Student: The site on this bacterial thioredoxin features a tryptophan, right beside the active-site cysteines, and the binder is a nanobody.

The target sequence is: MGAVAELTGASFEQDVLKSEVPVLVDFWAPWCGPCRHIAPVVEELALENGESVKVAKVNIDDHPGIAESYGISSIPTLMVFKAGDVVERLVGVQPKQRMQEVLDAAKG

The starting nanobody, numbered sequentially along its chain, is: QVQLVESGGGLVRTGGSLRLSCAASGSISSDALMKWYRQAPGLQREWIATIRSKRLIFYASSVEGRFTGSRENEETVYLYLNNLEPEDTAVYYCEVYERKTKDSYWGQGTQVTVSS

The predicted pose of the binder on its target:
């Protein structure tokens, strides 16, 4: 069981938009090689940050409406949500340190 | 069965542009994915774009902004290659992926060569 919650259309509002802590959302697809390469790093971030953030993922192949709503045209894309707003967007494969920096900024 | 034909490859100078086409013959479902891959010599095949519909197109970050996909209809997609660099030299392949059956159909590929 992974620390990264898999989101659906039904759970996106409750678990991301209404979250009391920042949420890192990983937009991915099974056929996306680079997405699979960063998945373990995203899992590490979820474990290391504990309850101070939520980490979740959206399979855009299963939930294309969510991807369209946020203008996702390149994957992987990571978005950080705070109080229902997107406060950071990281396109493509990113170093773990960069992902952590944006999470730290959102906490503060 | 489904047959795919890629076309539009060729030799082009750095900074040039090409339009690749992929045409399917036979029946494909309306929710099938048409995808573009490339394979440079000695490297593994690399996913570069997925064209789900006229509105839903997804790119690998390595080509975003330079490559643009489009879908003419259920059987025909394009890939516009702009600002080409020597590292874009590869055979470009089209795949039709049937999401429900998980069947894949591949074309023979079209060669793109970018000279300095």
């Amino acid at each position: 069981m992974g620390a990264v919650a898999e989101l659906t259309g039904a759970s996106f509002e409750q678990d991301v938009l209404k979250s009391e802590v920042p949420v890192l959302v990983d937009f991915w697809a099974p056929w996306c090689g680079p997405c699979r390469h960063i998945a373990p790093v995203v899992e590490e971030l979820a474990l290391e940050n504990g309850e101070s953030v939520k980490v979740a993922k959206v399979n855009i192949d299963d939930h294309p409406g969510i991807a369209e709503s946020y203008g996702i045209s390149s994957i992987p894309t990571l978005m950080v949500f705070k109080a229902g707003d997107v406060v950071e967007r990281l396109v493509g494969v990113q170093p773990k340190q960069r992902m952590q920096e944006v999470l730290d900024a959102a906490k503060g | 069965q489904v047959q795919l034909v890629e076309s539009g490859g060729g030799l082009v100078r750095t900074g040039g542009s090409l339009r690749l086409s992929c045409a399917a013959s036979g029946s494909i479902s309306s929710d099938a994915l048409m995808k573009w891959y490339r394979q440079a010599p000695g490297l593994q095949r690399e996913w570069i774009a997925t064209i789900r519909s006229k509105r839903l197109i997804f790119y690998a970050s390595s080509v975003e902004g330079r490559f643009t996909g489009s879908r003419e209809n259920e059987e025909t997609v394009y890939l516009y290659l702009n600002n080409l660099e020597p590292e874009d030299t590869a055979v470009y392949y089209c795949e039709v992926y049937e999401r429900k059956t998980k069947d894949s159909y591949w074309g023979q590929g079209t060669q793109v060569t970018v000279s300095s």

How do they meet?

Tutor: The binder's Leu33, Lys35, Trp47, Thr50 and Phe58 gather around that tryptophan, the target's Trp31. The binder's Tyr59 pairs backbones with the target's Ser73 and Ile75, while its Arg52 and Arg99 form salt bridges with the target's Asp61. All structures and outcomes here are computed rather than measured, so real binding may differ.

Student: The binder's Ser53, in CDR2, has no steady contact with the target. Can I order S53P without worrying about losing binding?

Tutor: Yes, binding is predicted to hold steady. Proline makes no steady contact either. The binder's Arg55 loses its salt bridge to the target's Glu68, and its Tyr59 loses a hydrogen bond to the target's Ser74, apparently at little cost. We keep the starting design.

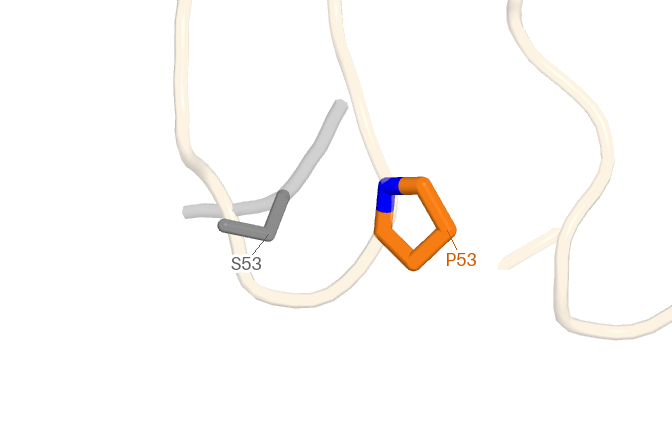
S53P is shown with the old side chain in gray and the new in orange; target residues, blue in these close-ups, are too distant to appear here. The close-ups each come from a single predicted structure, whose polar contacts are dashed; only those that persist from model to model count as bonds in the text.

Student: The binder's Tyr97, in CDR3, also lacks a steady contact. What do you predict for Y97E?

Tutor: Complex formation is predicted to be favoured. Glu97 only grazes the target's Trp31, so the contacts don't explain the gain. Y97E is carried forward.

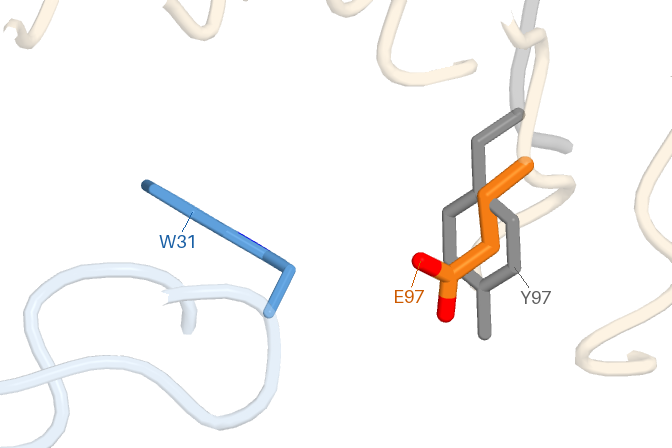
Y97E is shown with the target's Trp31.

Student: The binder's Arg52, in CDR2, forms a salt bridge and a hydrogen bond with the target's Asp61 and rests against Pro64. Does R52F enhance binding?

Tutor: Yes, in the prediction. Phe52 lies against the target's Trp31, Asp61 and Pro64, and the binder's Ser61 gains hydrogen bonds to the backbone of the target's Ile75. The binder's Phe58 trades the target's Trp31 and Ile72 for Pro64, and the Arg55 salt bridge goes. A nonpolar ring probably suits the space between tryptophan and proline better than a charge does. R52F joins the best design so far.

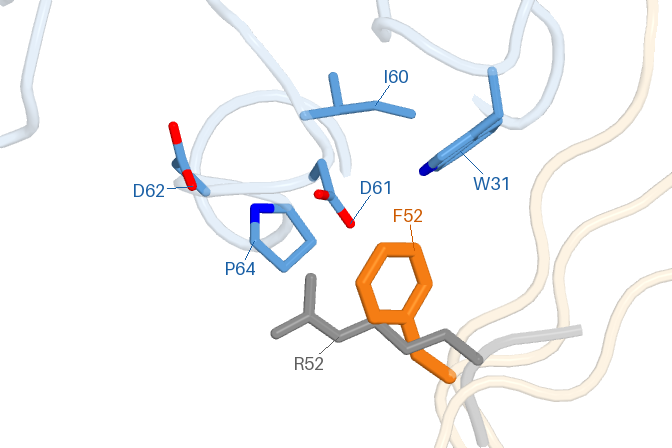
R52F is shown with the target's Trp31, Ile60, Asp61 and Pro64.

Student: Assume F52Y were introduced, adding a hydroxyl to that ring between the target's Trp31, Asp61 and Pro64. Is binding predicted to drop?

Tutor: Yes, sharply. Tyr52 hydrogen-bonds to the target's Asp61 and the backbone of Ile60, and keeps Pro64, but leaves Trp31. Satisfying the hydroxyl may pull the ring out of its better position. Phe52 stays.

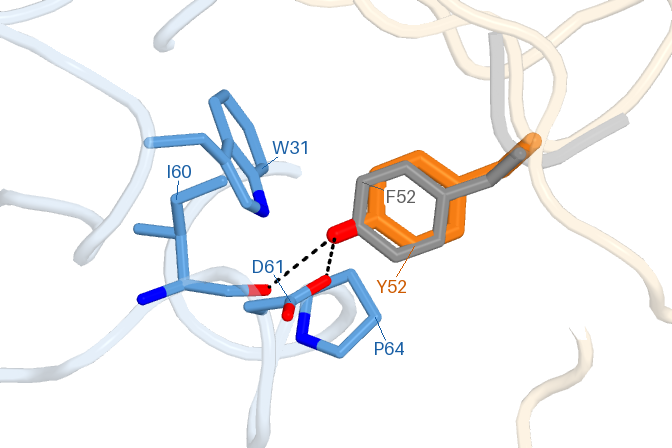
F52Y is shown with the target's Trp31, Ile60, Asp61 and Pro64.

Student: The binder's Leu33, in CDR1, now just brushes the target's Trp31 and Asp61, and its Leu56, in CDR2, lies against Pro64 and Glu68. Does L33Y/L56K outperform the best design so far?

Tutor: No, it is predicted to underperform by a wide margin. Tyr33 hydrogen-bonds to the target's Asp61 and Lys56 forms a salt bridge with Glu68, but the Pro64 contact at 56 disappears, as does the salt bridge from the binder's Arg99 to Asp61. The new polar pairs may not repay those losses, though neither substitution can be blamed alone.

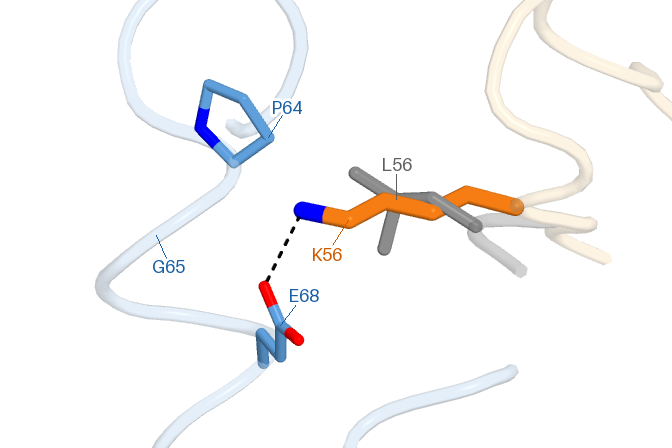
L56K is shown with the target's Pro64, Gly65 and Glu68.

Student: The binder's Leu33 and Phe52 both border the target's Trp31 and Asp61. Can I order L33Y/F52W without losing binding?

Tutor: No, predicted binding falls steeply. Tyr33 presses on the target's Asp61 and hydrogen-bonds to it, the binder's Arg99 loses its bond to that residue's backbone, and Trp52 finds no steady contact. Tryptophan may be too large, or tyrosine may compete with Arg99; this design cannot separate the two.

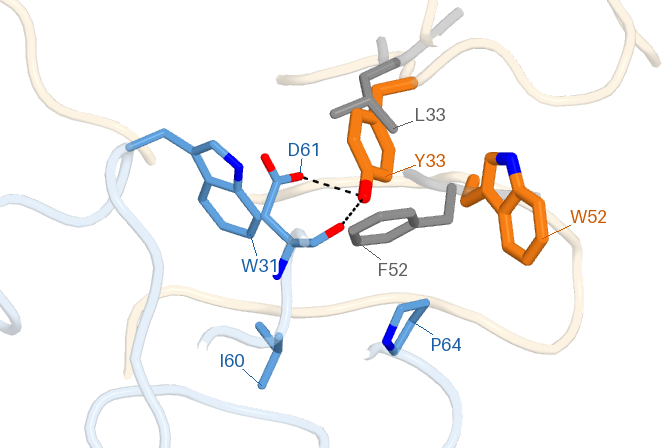
L33Y/F52W is shown with the target's Trp31, Ile60, Asp61 and Pro64.

Student: The binder's Phe58, in CDR2, sits against the target's Ile60, Pro64, Ala67 and Ser73. How would F58G affect complex formation?

Tutor: It is predicted to be strongly disfavoured, and the model cannot place the binder with confidence. Removing the side chain presumably leaves a largely nonpolar patch unfilled.

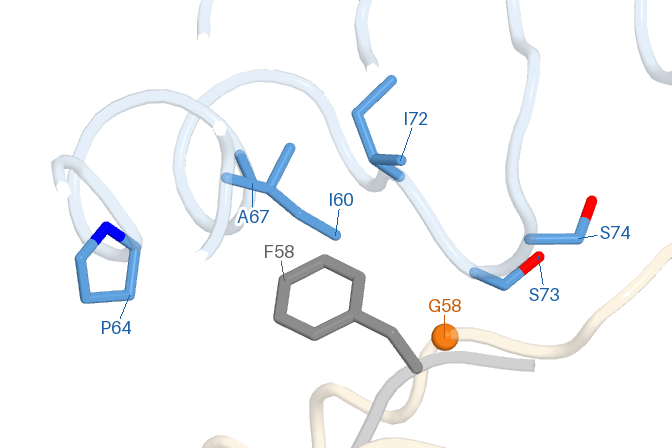
F58G is shown with the target's Ile60, Pro64, Ala67, Ile72, Ser73 and Ser74.

Student: Does F58W, at that same patch, enhance binding?

Tutor: No, it greatly reduces predicted binding, again with no reliable arrangement of the complex. There are no contacts to interpret, but together with glycine this suggests a space that needs filling and has limited room. Phe58 stays.

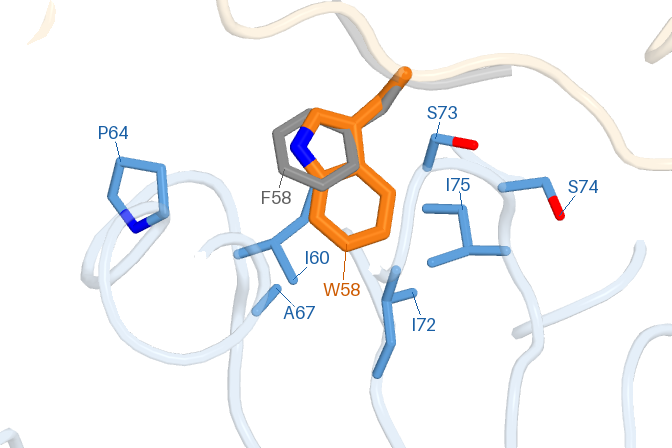
F58W is shown with the target's Ile60, Pro64, Ala67 and Ile72 through Ile75.

Student: The binder's Arg55, in CDR2, now only skims the target's Glu68. With R55K, is binding predicted to drop?

Tutor: No, it is predicted to stay level. Lysine keeps the positive charge and the same faint contact, so the exact side chain probably matters little. We keep Arg55.

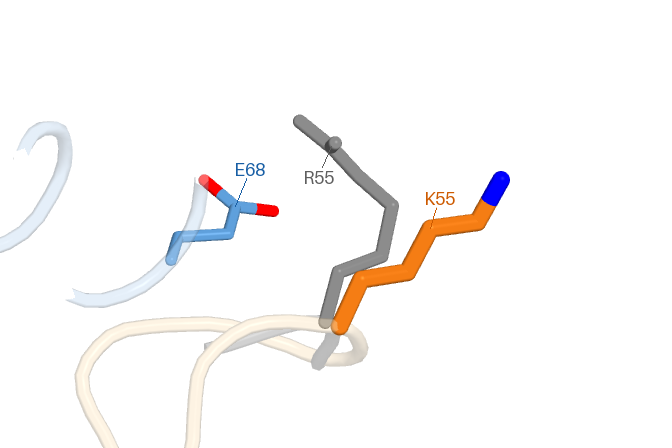
R55K is shown with the target's Glu68.

Student: The binder's Leu56 rests on the target's Pro64 and Glu68. Is it fair to say L56W outperforms the best design so far?

Tutor: No, predicted performance is on par. Trp56 keeps both contacts and adds the target's Gly65. Elsewhere, the binder's Phe58 reaches the target's Ile72, and its Glu97 comes near the like-charged Asp61. This helix surface seems to accept a larger hydrophobic group without rewarding it, so Leu56 stays.

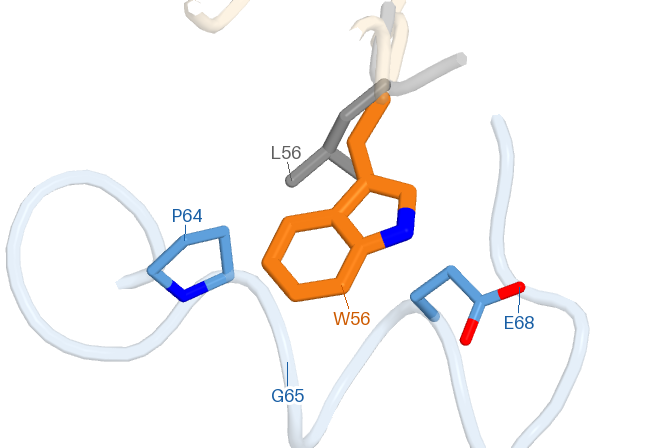
L56W is shown with the target's Pro64, Gly65 and Glu68.

Student: The binder's Lys102, in CDR3, has no steady target contact. Can I order K102E without weakening binding?

Tutor: Yes, binding is expected to hold. Glu102 also stays clear of the target, which is probably why reversing the charge matters so little. The substitution is not carried forward.

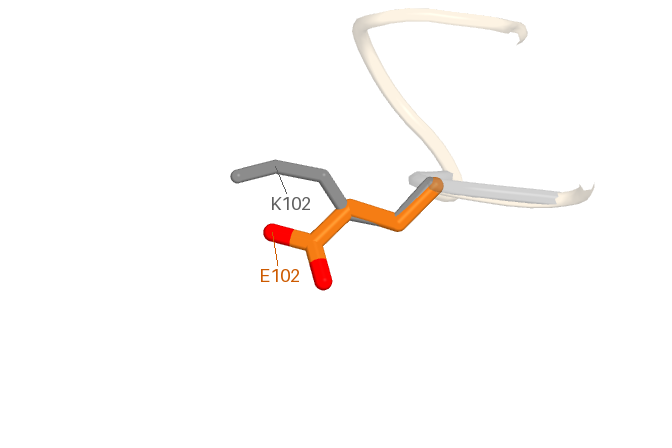
K102E is shown, with no target residue near enough to draw.

Student: The binder's Ser53 is off the interface, while its Phe58 meets the target's Ile60, Pro64, Ala67 and Ser73. What do you predict for S53P/F58I?

Tutor: Complex formation is predicted to be favoured. Pro53 makes no steady contact. Ile58 keeps the target's Ile60 and Ser73 and exchanges Pro64 and Ala67 for Ile72, Ser74 and Ile75. The binder's Glu64 also settles against Ser73, and its Glu97 moves near the target's Asp61.

A compact, branched side chain may nest well among the target's isoleucines. S53P alone was neutral earlier, which points toward F58I, but F58I is never tested alone. Both are carried forward.

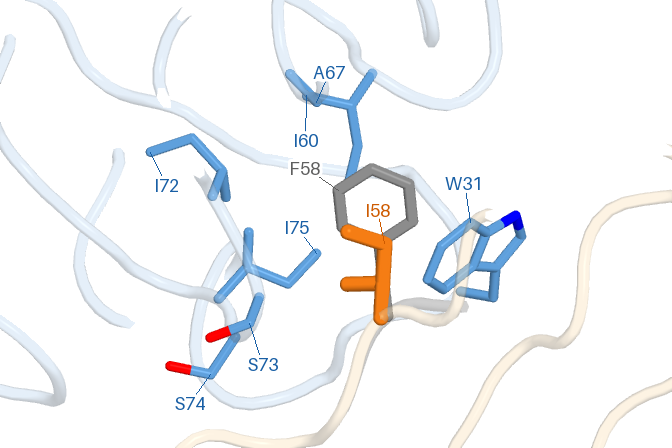
F58I is shown with the target's Trp31, Ile60, Ala67 and Ile72 through Ile75.

Student: The binder's Leu33 still lightly touches the target's Trp31 and Asp61. Does L33V enhance binding?

Tutor: No, predicted binding is about the same. The shorter valine loses those touches, and the binder's Phe52 picks up the target's Ile60. Leucine's contacts appear to contribute little, and the best design so far is unchanged.

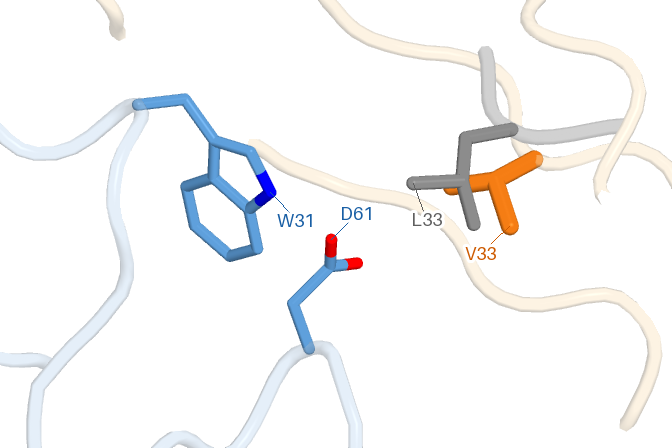
L33V is shown with the target's Trp31 and Asp61.

Student: Assume F52R restored arginine where the binder's Phe52 meets the target's Trp31, Asp61 and Pro64. Is binding predicted to drop?

Tutor: Yes, by a lot. Arg52 recovers its salt bridge and hydrogen bond with Asp61 and still touches Pro64, and the binder's Glu97 no longer sits near Asp61. That all sounds favourable, but the Trp31 contact is gone. As with tyrosine, polar bonds seem a poor exchange for packing against the tryptophan.

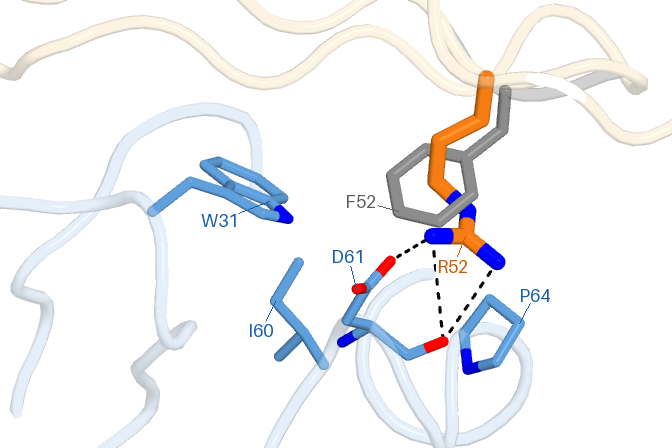
F52R is shown with the target's Trp31, Ile60, Asp61 and Pro64.

Student: Does L33M, replacing the binder's leucine at the fringe of the target's Trp31 and Asp61, outperform the best design so far?

Tutor: No, the two are predicted to be on par. Methionine grazes the same residues, so this position appears tolerant of modest nonpolar side chains. Leu33 stays.

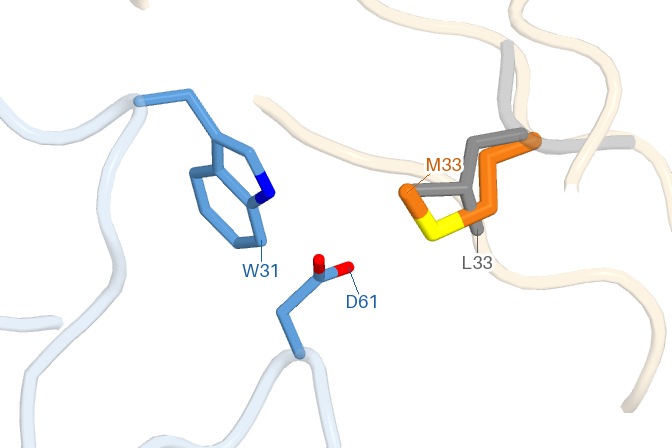
L33M is shown with the target's Trp31 and Asp61.

Student: The binder's Leu56 covers the target's Pro64 and Glu68, and its Glu97 lies near the target's Asp61. Can I order L56N/E97Y without losing binding?

Tutor: No, a large loss is predicted. Asn56 leaves the helix and only brushes the target's Ile72, while Tyr97 has no steady contact. The binder's Phe52 shifts from the target's Trp31 toward Ile60, its Arg55 meets Pro64, and its Arg99 loses the salt bridge to Asp61. Lost nonpolar packing and the reversal of the helpful Y97E could both contribute.

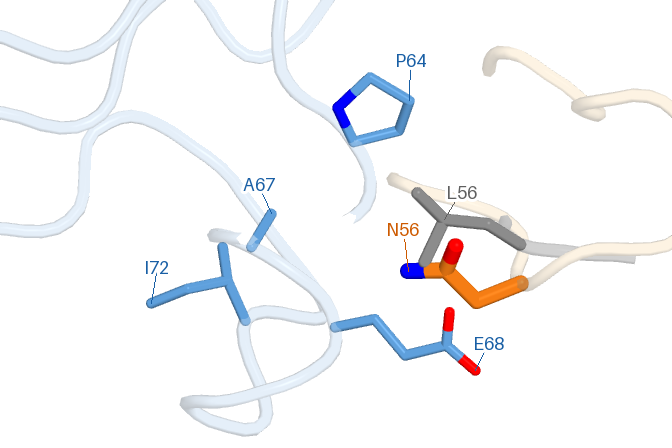
L56N is shown with the target's Pro64, Ala67, Glu68 and Ile72.

Student: The binder's Glu97 shares its negative charge with the target's nearby Asp61. What does E97K do to complex formation?

Tutor: It is predicted to be strongly disfavoured. Lys97 finds no steady partner, and the binder's Phe52 adds the target's Ile60. The contacts don't explain why glutamate beats both lysine and tyrosine, but removing an apparent repulsion need not help. Glu97 stays.

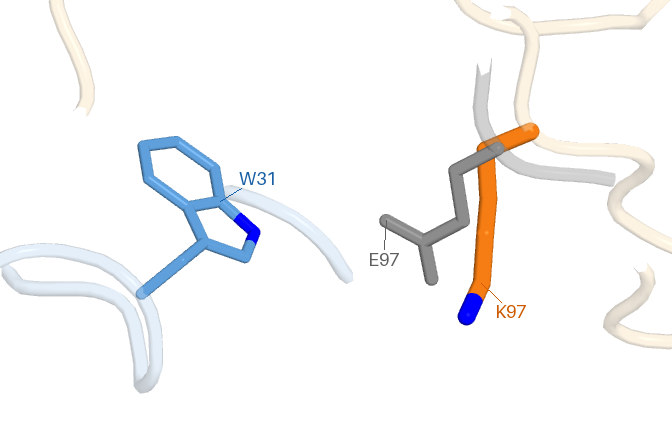
E97K is shown with the target's Trp31.

Student: The binder's Leu33 skims the target's Trp31 and Asp61, and its Phe52 lies against both, plus Pro64. Does L33G/F52M enhance binding?

Tutor: No, predicted binding is far weaker. Gly33 has no steady contact, Met52 keeps only Trp31, and the binder's Arg99 loses its hydrogen bond to the backbone of the target's Asp61. Methionine may not span the space as a ring does, and glycine may loosen CDR1, but their effects cannot be separated.

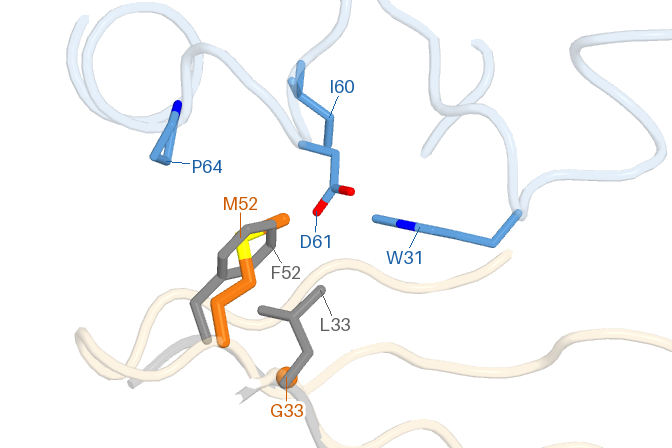
L33G/F52M is shown with the target's Trp31, Ile60, Asp61 and Pro64.

Student: Which design is best overall?

Tutor: The one carrying R52F/S53P/F58I/Y97E. It is predicted to bind far better than the start, with a confidently modelled interface.

Its sequence is: QVQLVESGGGLVRTGGSLRLSCAASGSISSDALMKWYRQAPGLQREWIATIFPKRLIIYASSVEGRFTGSRENEETVYLYLNNLEPEDTAVYYCEVEERKTKDSYWGQGTQVTVSS

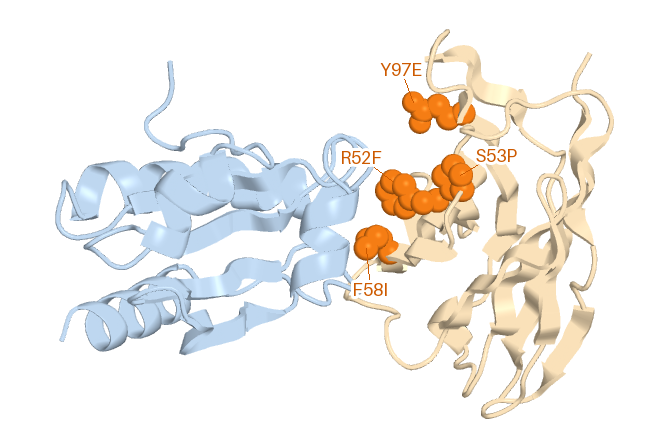
The final complex is shown with the target in pale blue, the binder in pale orange and the side chains that differ from the start as orange spheres.

Student: So what does this target want from a binder?

Tutor: The predictions favour nonpolar packing around the target's Trp31, supplied by the binder's Lys35, Trp47, Thr50 and especially Phe52, which also reaches Pro64. At binder position 58 they favour a medium-sized hydrophobic side chain, with isoleucine in the best design facing the target's Ile60, Ile72 and Ile75. At 56, either leucine or tryptophan can cover Pro64 and Glu68.

The binder's Tyr59, Ser61 and Glu64 hydrogen-bond along the target's Ser73 to Pro76, and its Arg99 pairs with Asp61, though none of these is substituted directly. Glutamate is preferred at 97 for reasons the contacts leave open. Positions 53, 55 and 102 tolerate the substitutions tried, and 33 accepts valine or methionine.

The predictions argue against arginine or tyrosine at 52, glycine or tryptophan at 58, and lysine or tyrosine at 97. Tyrosine or glycine at 33, tryptophan or methionine at 52 and polar residues at 56 are also suspect, though they appear only in pairs. On this surface, a new hydrogen bond or salt bridge is not predicted to make up for lost nonpolar packing.